# A minibinder against a cupin domain protein

A glutamate stood out from a helix of the target, a cupin domain-containing protein from the Terrabacteria group, and the second and third helices of a 69-residue minibinder gathered around it. The binder's third helix continued across the neighbouring strands and ended in a short tail. All structures here were modelled, and every verdict on binding is a prediction drawn from them rather than a measurement.

Target sequence: MIKRASEMVKEIKEQMRGGKGSIEILHIFQQEELKGKARLCAKITIAPGSSIGLHQHENEEEIFYVVQGKGTVNDNGTLSEVKAGDAILTGNGASHSVENTGESPLEMIAVILLY

Starting binder: SLLDELKRLRRLFQRTRDKERGIALFDAAIEVYRAFKREHPGEDAAAREARQTFLDHRSELWDRYDMGV

Folding the sequences together gives this model.
């Protein structure tokens, strides 16, 4: 199955998870199109100064893969910078937040796998 | 109809505050929507309404329980 970019659903979320500004979620595949146990398969775009607030993933895990840009991640209480090519895995009750502390868009692939 | 079932599941979700039941209602909506798409492969008015009902239900669940990203 090939999904064309024009068929993908886009959502804009304000203050995602209590964060700053807005986040664009481009759903690559919708949950009902996936046969594997996944909640999310999307490209996330975070403008400079915007963020996804700190939140927990319970009975699931989330993969972020940074495609473009850079940012600051709170990885279960540890702050670290991430850049294009980096990946973050958060699950089993751990928490994370992501902020675009750079000057260009932060783009990531996001996948949530359900336990 | 499967569209009516999608709407019923969303209404039940809107009235339910139990998280496990809320998740189960959306899991059921996923299966109903898969069945709808198999029976309605086109993009007529019913298909657009089914899609919007399903996406609105997902957004409500995700916002209530902080689940999206």
């Amino acid at each position: 199955m090939i999904k064309r970019a024009s068929e993908m659903v886009k959502e804009i979320k304000e203050q995602m998870r209590g964060g700053k500004g807005s986040i664009e979620i481009l759903h690559i595949f919708q949950q009902e199109e996936l046969k594997g146990k996944a909640r999310l398969c999307a490209k996330i775009t975070i403008a400079p100064g915007s963020s996804i607030g700190l939140h927990q993933h319970e009975n699931e895990e989330e993969i972020f893969y940074v495609v473009q840009g850079k940012g600051t991640v709170n990885d279960n209480g540890t702050l670290s910078e991430v850049k294009a090519g980096d990946a973050i895995l958060t699950g089993n009750g751990a928490s994370h937040s992501v902020e675009n502390t750079g000057e260009s868009p932060l783009e990531m692939i996001a996948v949530i796998l359900l336990y | 109809s499967l569209l009516d079932e999608l709407k019923r599941l969303r209404r039940l979700f809107q009235r339910t505050r139990d998280k496990e039941r809320g998740i189960a209602l959306f899991d059921a909506a996923i299966e109903v929507y898969r069945a709808f798409k198999r029976e309605h492969p086109g993009e007529d008015a019913a298909a657009r309404e089914a899609r919007q009902t399903f996406l609105d239900h997902r957004s409500e669940l995700w916002d209530r329980y902080d689940m999206g990203v």

Each mutant was made from the current lead, initially the starting binder, and compared with it. Mutations always refer to the binder.

## The periphery and the polar contacts

A46E changed an alanine in the third helix that had no steady contact with the target. The predicted interaction was preserved, and the lead stayed as it was. The glutamate found no partner either, so its charge probably mattered little there.

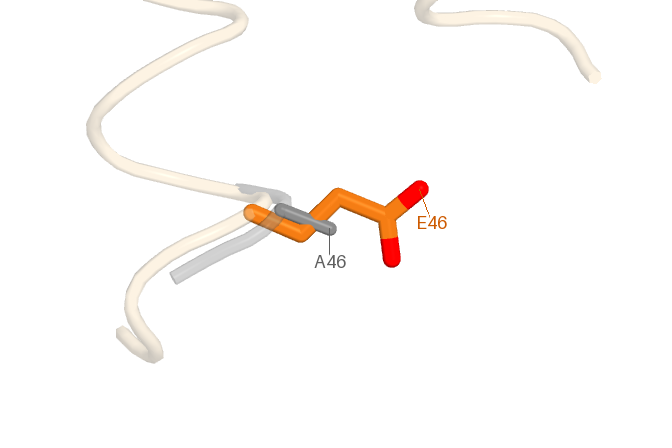
A46E, with the old side chain in gray and the new in orange; target residues, blue in these close-ups, are too distant to be drawn here. Here and below, any dashes link polar atoms that lie close in one sampled model; the text goes by what most predictions agree on, which may be fewer bonds.

D66P replaced a tail aspartate that lay against target R17, holding it with a salt bridge and a backbone hydrogen bond. Predicted binding trailed that of the current lead. The mutant had no reliable pose, but proline lacks both charge and an amide hydrogen and restricts the backbone, any of which could have hurt.

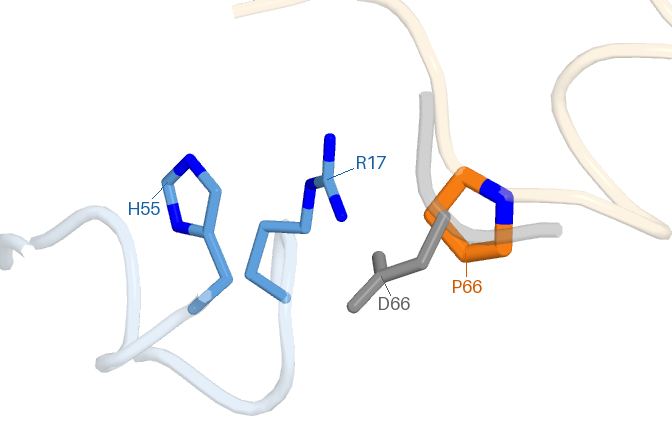
D66P with target R17 and H55.

R34M removed a second-helix arginine that rested on target E32 and hydrogen-bonded to the backbone of target E32 and L34. The prediction placed it far below the current lead. No dependable pose emerged. Methionine has reach but no side-chain donor, so the lost backbone bonding was a likely cause.

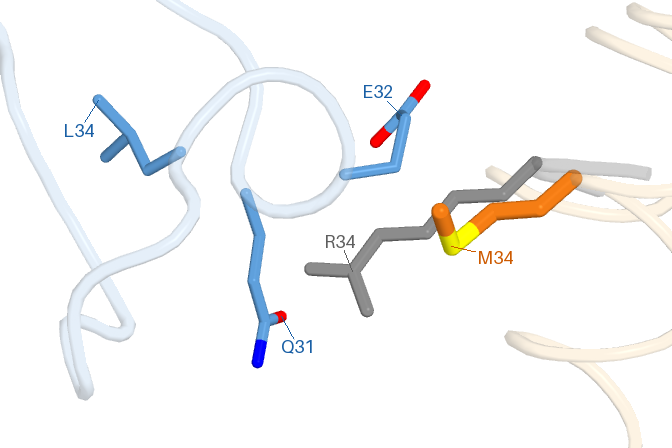
R34M with target Q31, E32 and L34.

M67E put an acid in place of the tail methionine lying against target R39. This mutant was expected to bind worse, and it could not be placed with confidence. A salt bridge might have seemed available, but the position may depend more on nonpolar packing along the arginine.

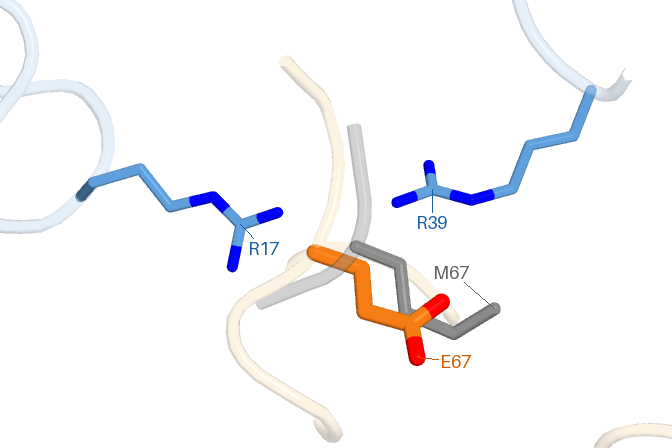
M67E with target R17 and R39.

## The third helix across the strands

W62Y shrank the ring that covered target H27, R39 and L40. With tyrosine there, the binder was predicted to hold more loosely. Its pose was uncertain; presumably the smaller ring could not span the patch as the indole had.

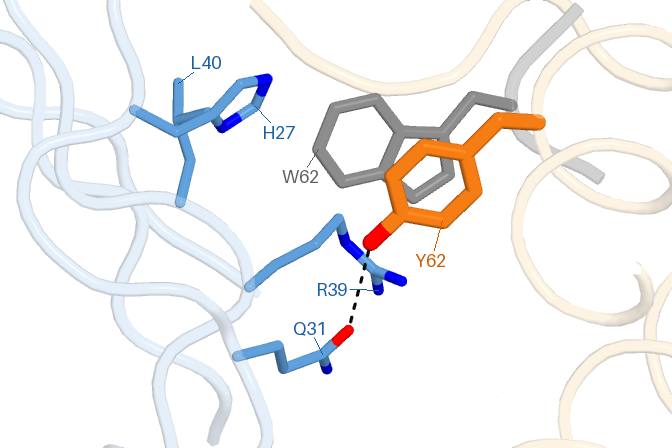
W62Y with target H27, Q31, R39 and L40.

F54M exchanged a phenylalanine lying against target E32 for a flexible side chain. The modelled association was stronger, and this became the current lead. Methionine kept the contact and binder L55 gained target Q30, although binder R34 and K37 lost their contacts with E32. The pliable chain may have let the helix settle more comfortably.

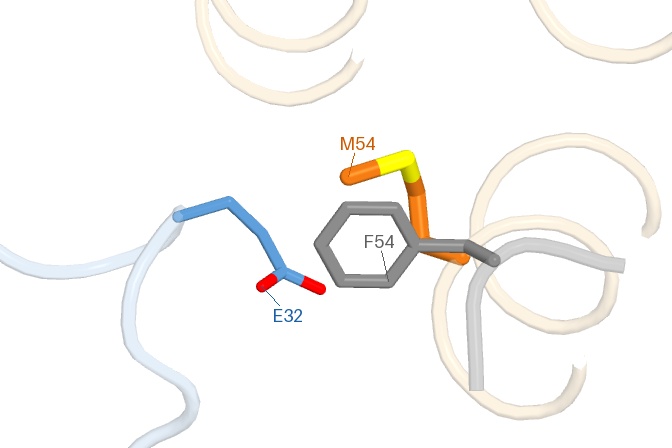
F54M with target E32.

M54K+R58A changed that methionine together with the binder arginine that paired with target E11, lay on H27 and hydrogen-bonded to Q30. The predicted interaction was greatly weakened, with no trustworthy pose. Alanine could not replace the arginine's polar contacts, but the damage could not be apportioned between the two mutations.

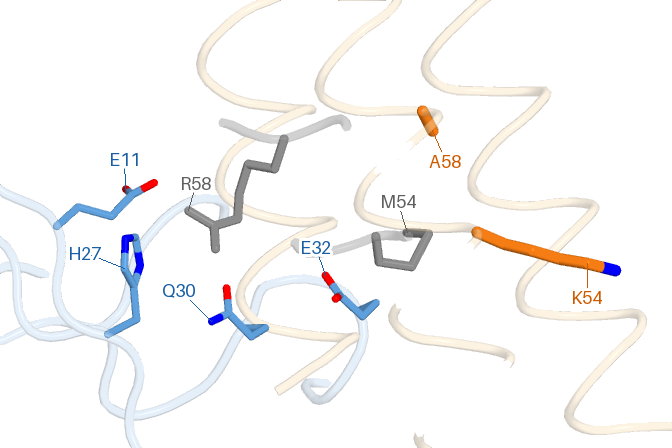
M54K+R58A laid onto the earlier design's pose, with target E11, H27, Q30 and E32.

R58Q tested the arginine's contacts with target E11, H27 and Q30 alone. Computed binding fell short of the current lead's. Glutamine only grazed H27 and Q30 and made no salt bridge, while binder M54 and L55 lost packing on target E32 and Q30, respectively. Both length and charge seemed to matter.

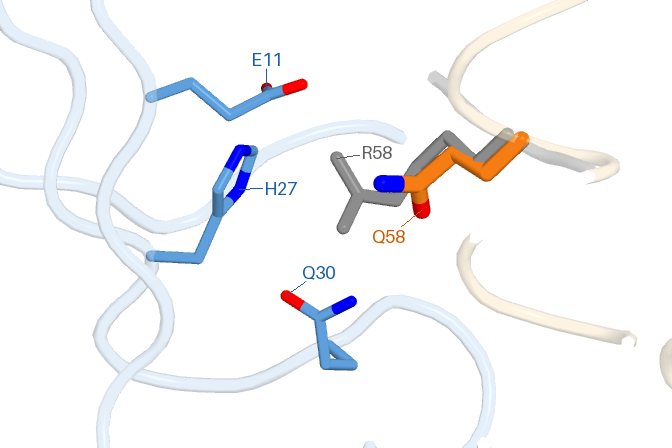
R58Q with target E11, H27 and Q30.

L55I moved the branch point of a leucine touching target V9 and Q30. The prediction put it above the current lead, and it was carried forward. Isoleucine kept V9 and gave up Q30. It may fit the valine better, but the contacts alone did not explain the gain.

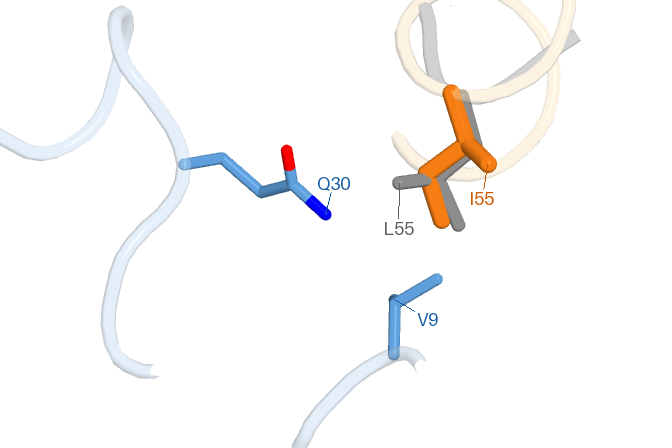
L55I with target V9 and Q30.

## Around the target helix and the pocket

I30Y enlarged a second-helix isoleucine seated on target Q31 and E32. The mutant was expected to bind far worse. Tyrosine kept only Q31, binder R58 switched from target E11 to E32, and binder I55 left target V9. The ring seemed to have pushed the binder out of register.

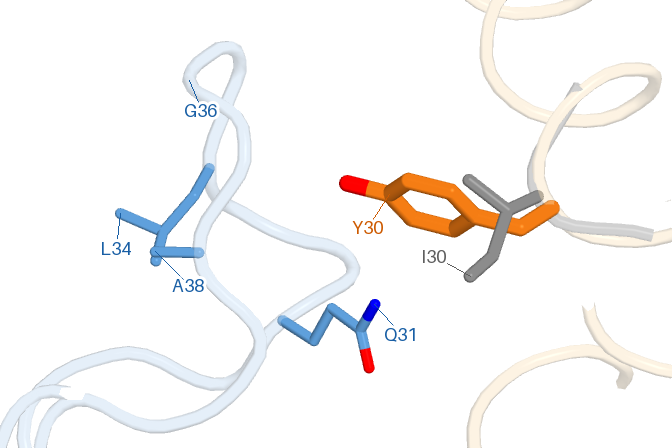
I30Y, with the old binder laid onto the new pose, and target Q31, L34, G36 and A38.

S59D altered a third-helix serine that had bonded to target K13 at the start and now bonded to E11. Carrying aspartate, the binder was predicted to grip more loosely. The new carboxylate sat close to E11, probably turning a hydrogen bond into repulsion.

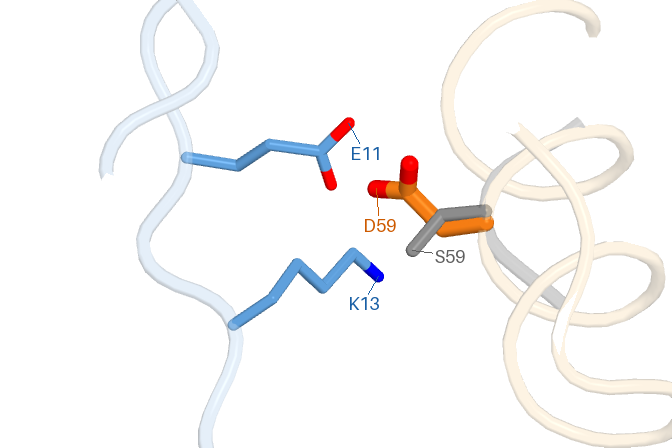
S59D with target E11 and K13.

V69F enlarged the binder's terminal valine, which sat among target M16, I25, I52 and F64 while its backbone bonded to R17 and H55. The modelled association was weaker. Phenylalanine kept those bonds and reached target I23, L40 and I44, but lost F64. Despite touching more of the pocket, the ring may have been too bulky to sit well.

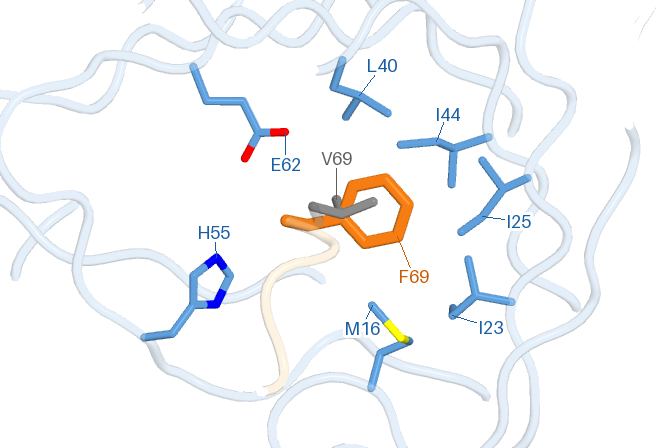
V69F with target M16, I23, I25, L40, I44, H55 and E62.

Y33F removed the hydroxyl from a second-helix tyrosine resting on target E32. The predicted interaction was essentially unchanged, and the lead kept its tyrosine. Phenylalanine made the same contact, suggesting that the ring did the work. A new salt bridge from binder R51 to target E33 brought no evident benefit.

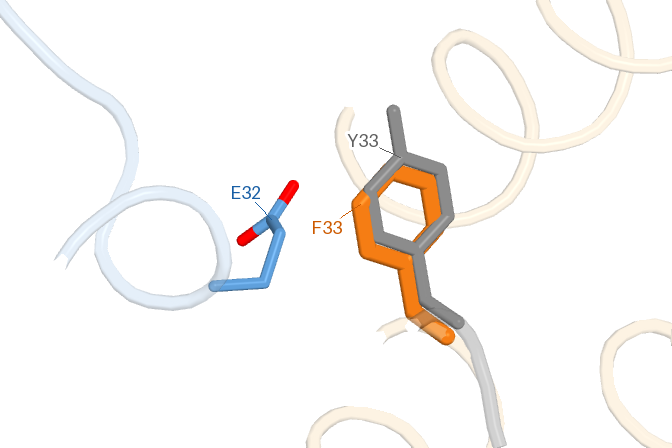
Y33F with target E32.

R58Y put an aromatic ring where arginine engaged target E11, H27 and Q30. Predicted binding lagged far behind the current lead's. Tyrosine bonded to H27 and lay against it, Q30 and Q31, but the salt bridge was gone. Binder I55, S59 and D63 also lost target V9, E11 and K13, respectively, as though the arginine had held the helix in position.

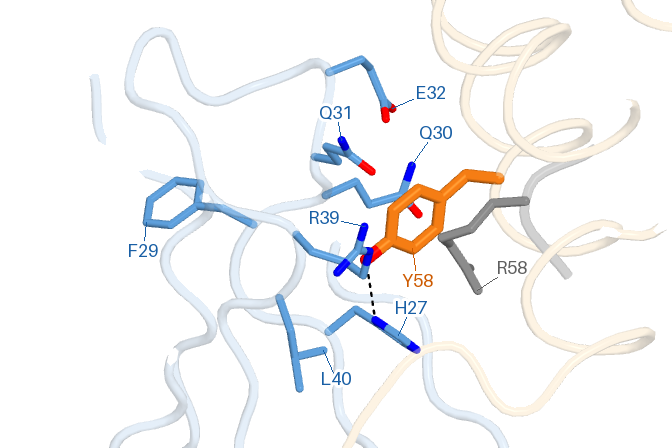
R58Y with target H27, F29, Q30, Q31, E32, R39 and L40.

I30R brought a long, charged chain to the isoleucine's seat on target Q31 and E32. It came out far below the current lead in the prediction. Arginine kept both contacts and bonded to the backbone of target Q31 and L34, yet binder R58 lost target H27 and binder V69 lost M16. As with tyrosine, a larger residue here may have disturbed the fit elsewhere.

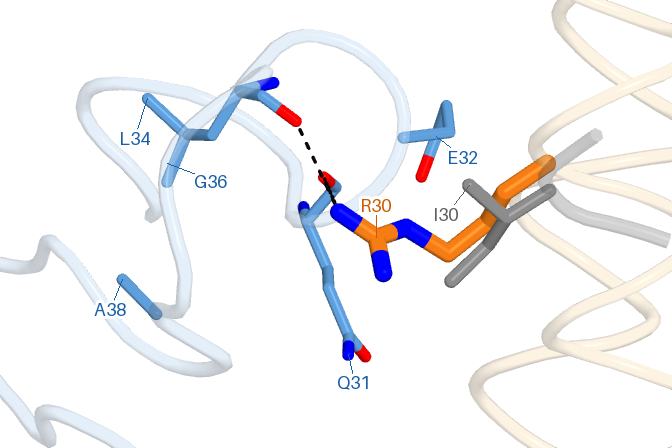
I30R with target Q31, E32, L34, G36 and A38.

## The tail and the flanks of the interface

M67F replaced the tail methionine, which by now only brushed target M16, R17 and R39. This mutant was expected to bind much worse. The ring lay against R39, but binder R58 traded target E11 and H27 for E32, and binder V69 lost target I52. Given the glutamate result, this spot seemed to need a chain both nonpolar and flexible.

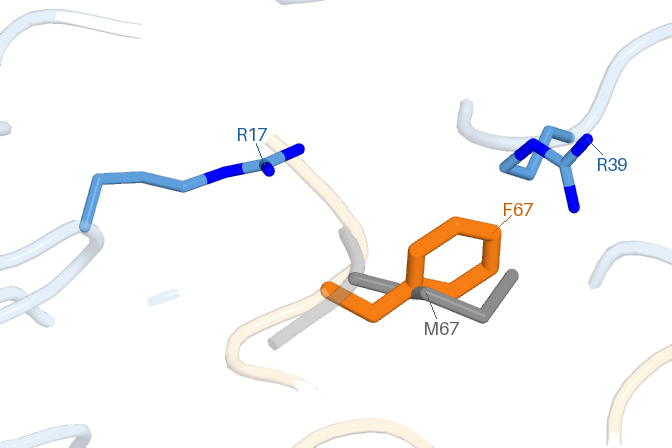
M67F with target R17 and R39.

F26W+S59N changed a second-helix phenylalanine that skimmed target Q31 and E32, along with the serine bonded to target E11. With both in place, the binder was predicted to hold more tightly, and it became the current lead. Tryptophan hydrogen-bonded to Q31, and asparagine bridged E11 and K13, although binder D63 lost its salt bridge to K13. An amide can donate to an acid and accept from a lysine, but neither mutation was tested alone, so the credit belonged to the pair.

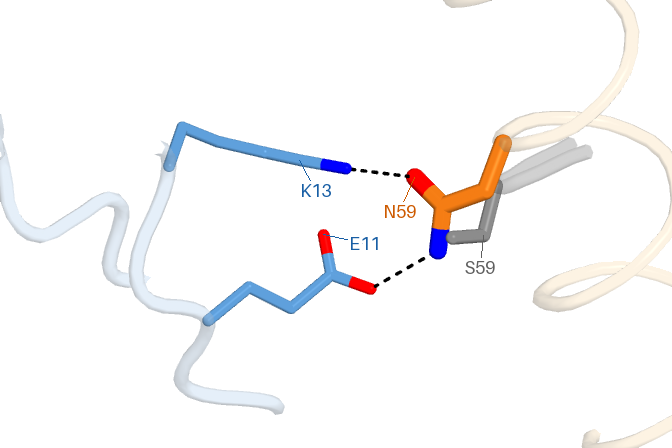
S59N with target E11 and K13.

G68D added a side chain to the tail glycine, whose backbone bonded to target R17 and R39. The modelled association was weaker. Aspartate paired with target K13, touched M16 and kept the R17 bond, but the R39 bond disappeared and binder V69 lost target I52. Glycine's freedom probably helped the tail enter the pocket.

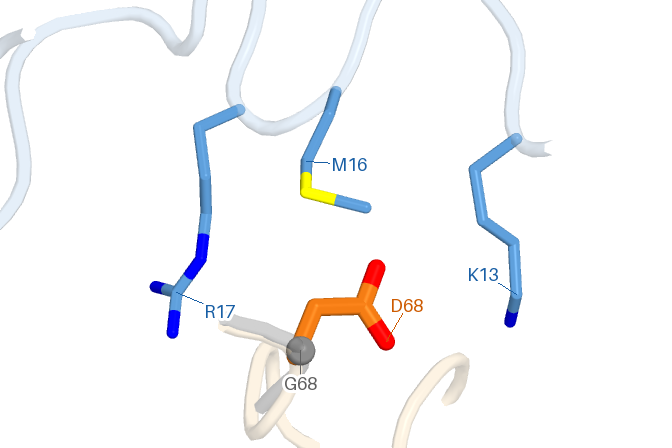
G68D with target K13, M16 and R17.

D66P was then tried on the current lead, where the aspartate kept only a backbone bond to target R17. The predicted interaction was weakened, as it had been earlier. Proline lay against R17 without that bond, and binder G68 lost its bond to target R39. With no salt bridge to lose this time, backbone bonding and geometry were the likelier explanation.

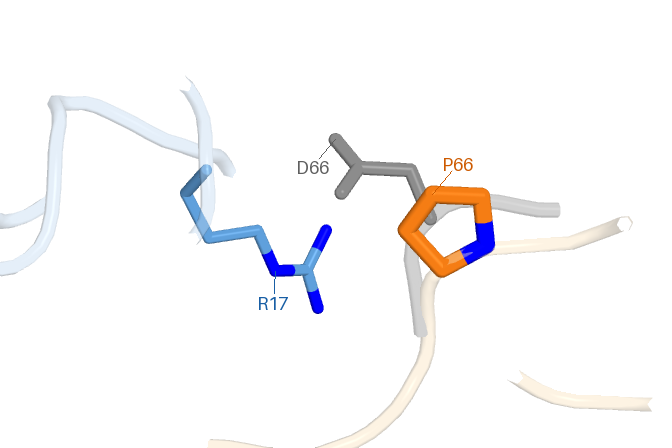
D66P with target R17.

## What the target asks of a binder

The best design carried F26W+F54M+L55I+S59N. It had a confidently modelled interface and was predicted to bind far better than the starting binder.

Final binder: SLLDELKRLRRLFQRTRDKERGIALWDAAIEVYRAFKREHPGEDAAAREARQTMIDHRNELWDRYDMGV

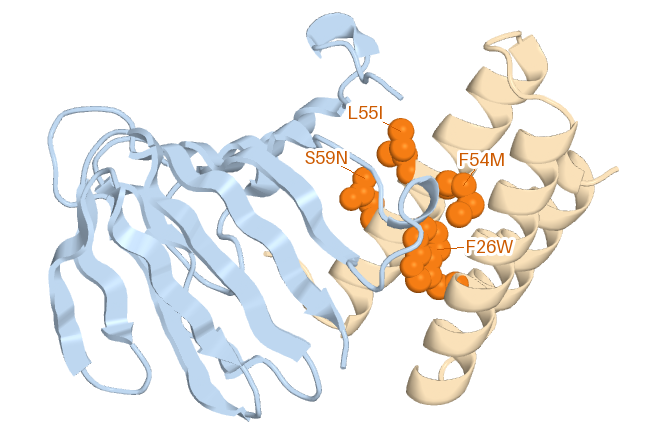
The whole final complex, with the target pale blue, the binder pale orange and side chains that differ from the start as orange spheres.

Around target Q31 and E32, the predictions favored a compact isoleucine at binder position 30, either tyrosine or phenylalanine at 33, and methionine at 54, with binder R34 bonding to the target backbone. Across the strands they favored isoleucine at 55 against target V9, arginine at 58 to reach target E11, H27 and Q30, and tryptophan at 62 over target H27 and L40. Binder W26 and N59, hydrogen-bond partners for target Q31 and for E11 and K13 respectively, were favored as a pair.

In the tail, the predictions favored keeping D66, M67 and G68, whose backbone bonded to target R17 and R39, and a small hydrophobic V69 in the pocket. They disfavored proline at binder position 66, acids at 59, 67 and 68, extra bulk at 30, 67 and 69, and giving up either interface arginine, R34 or R58. Added local contacts were a poor guide when they came at the expense of the fit elsewhere.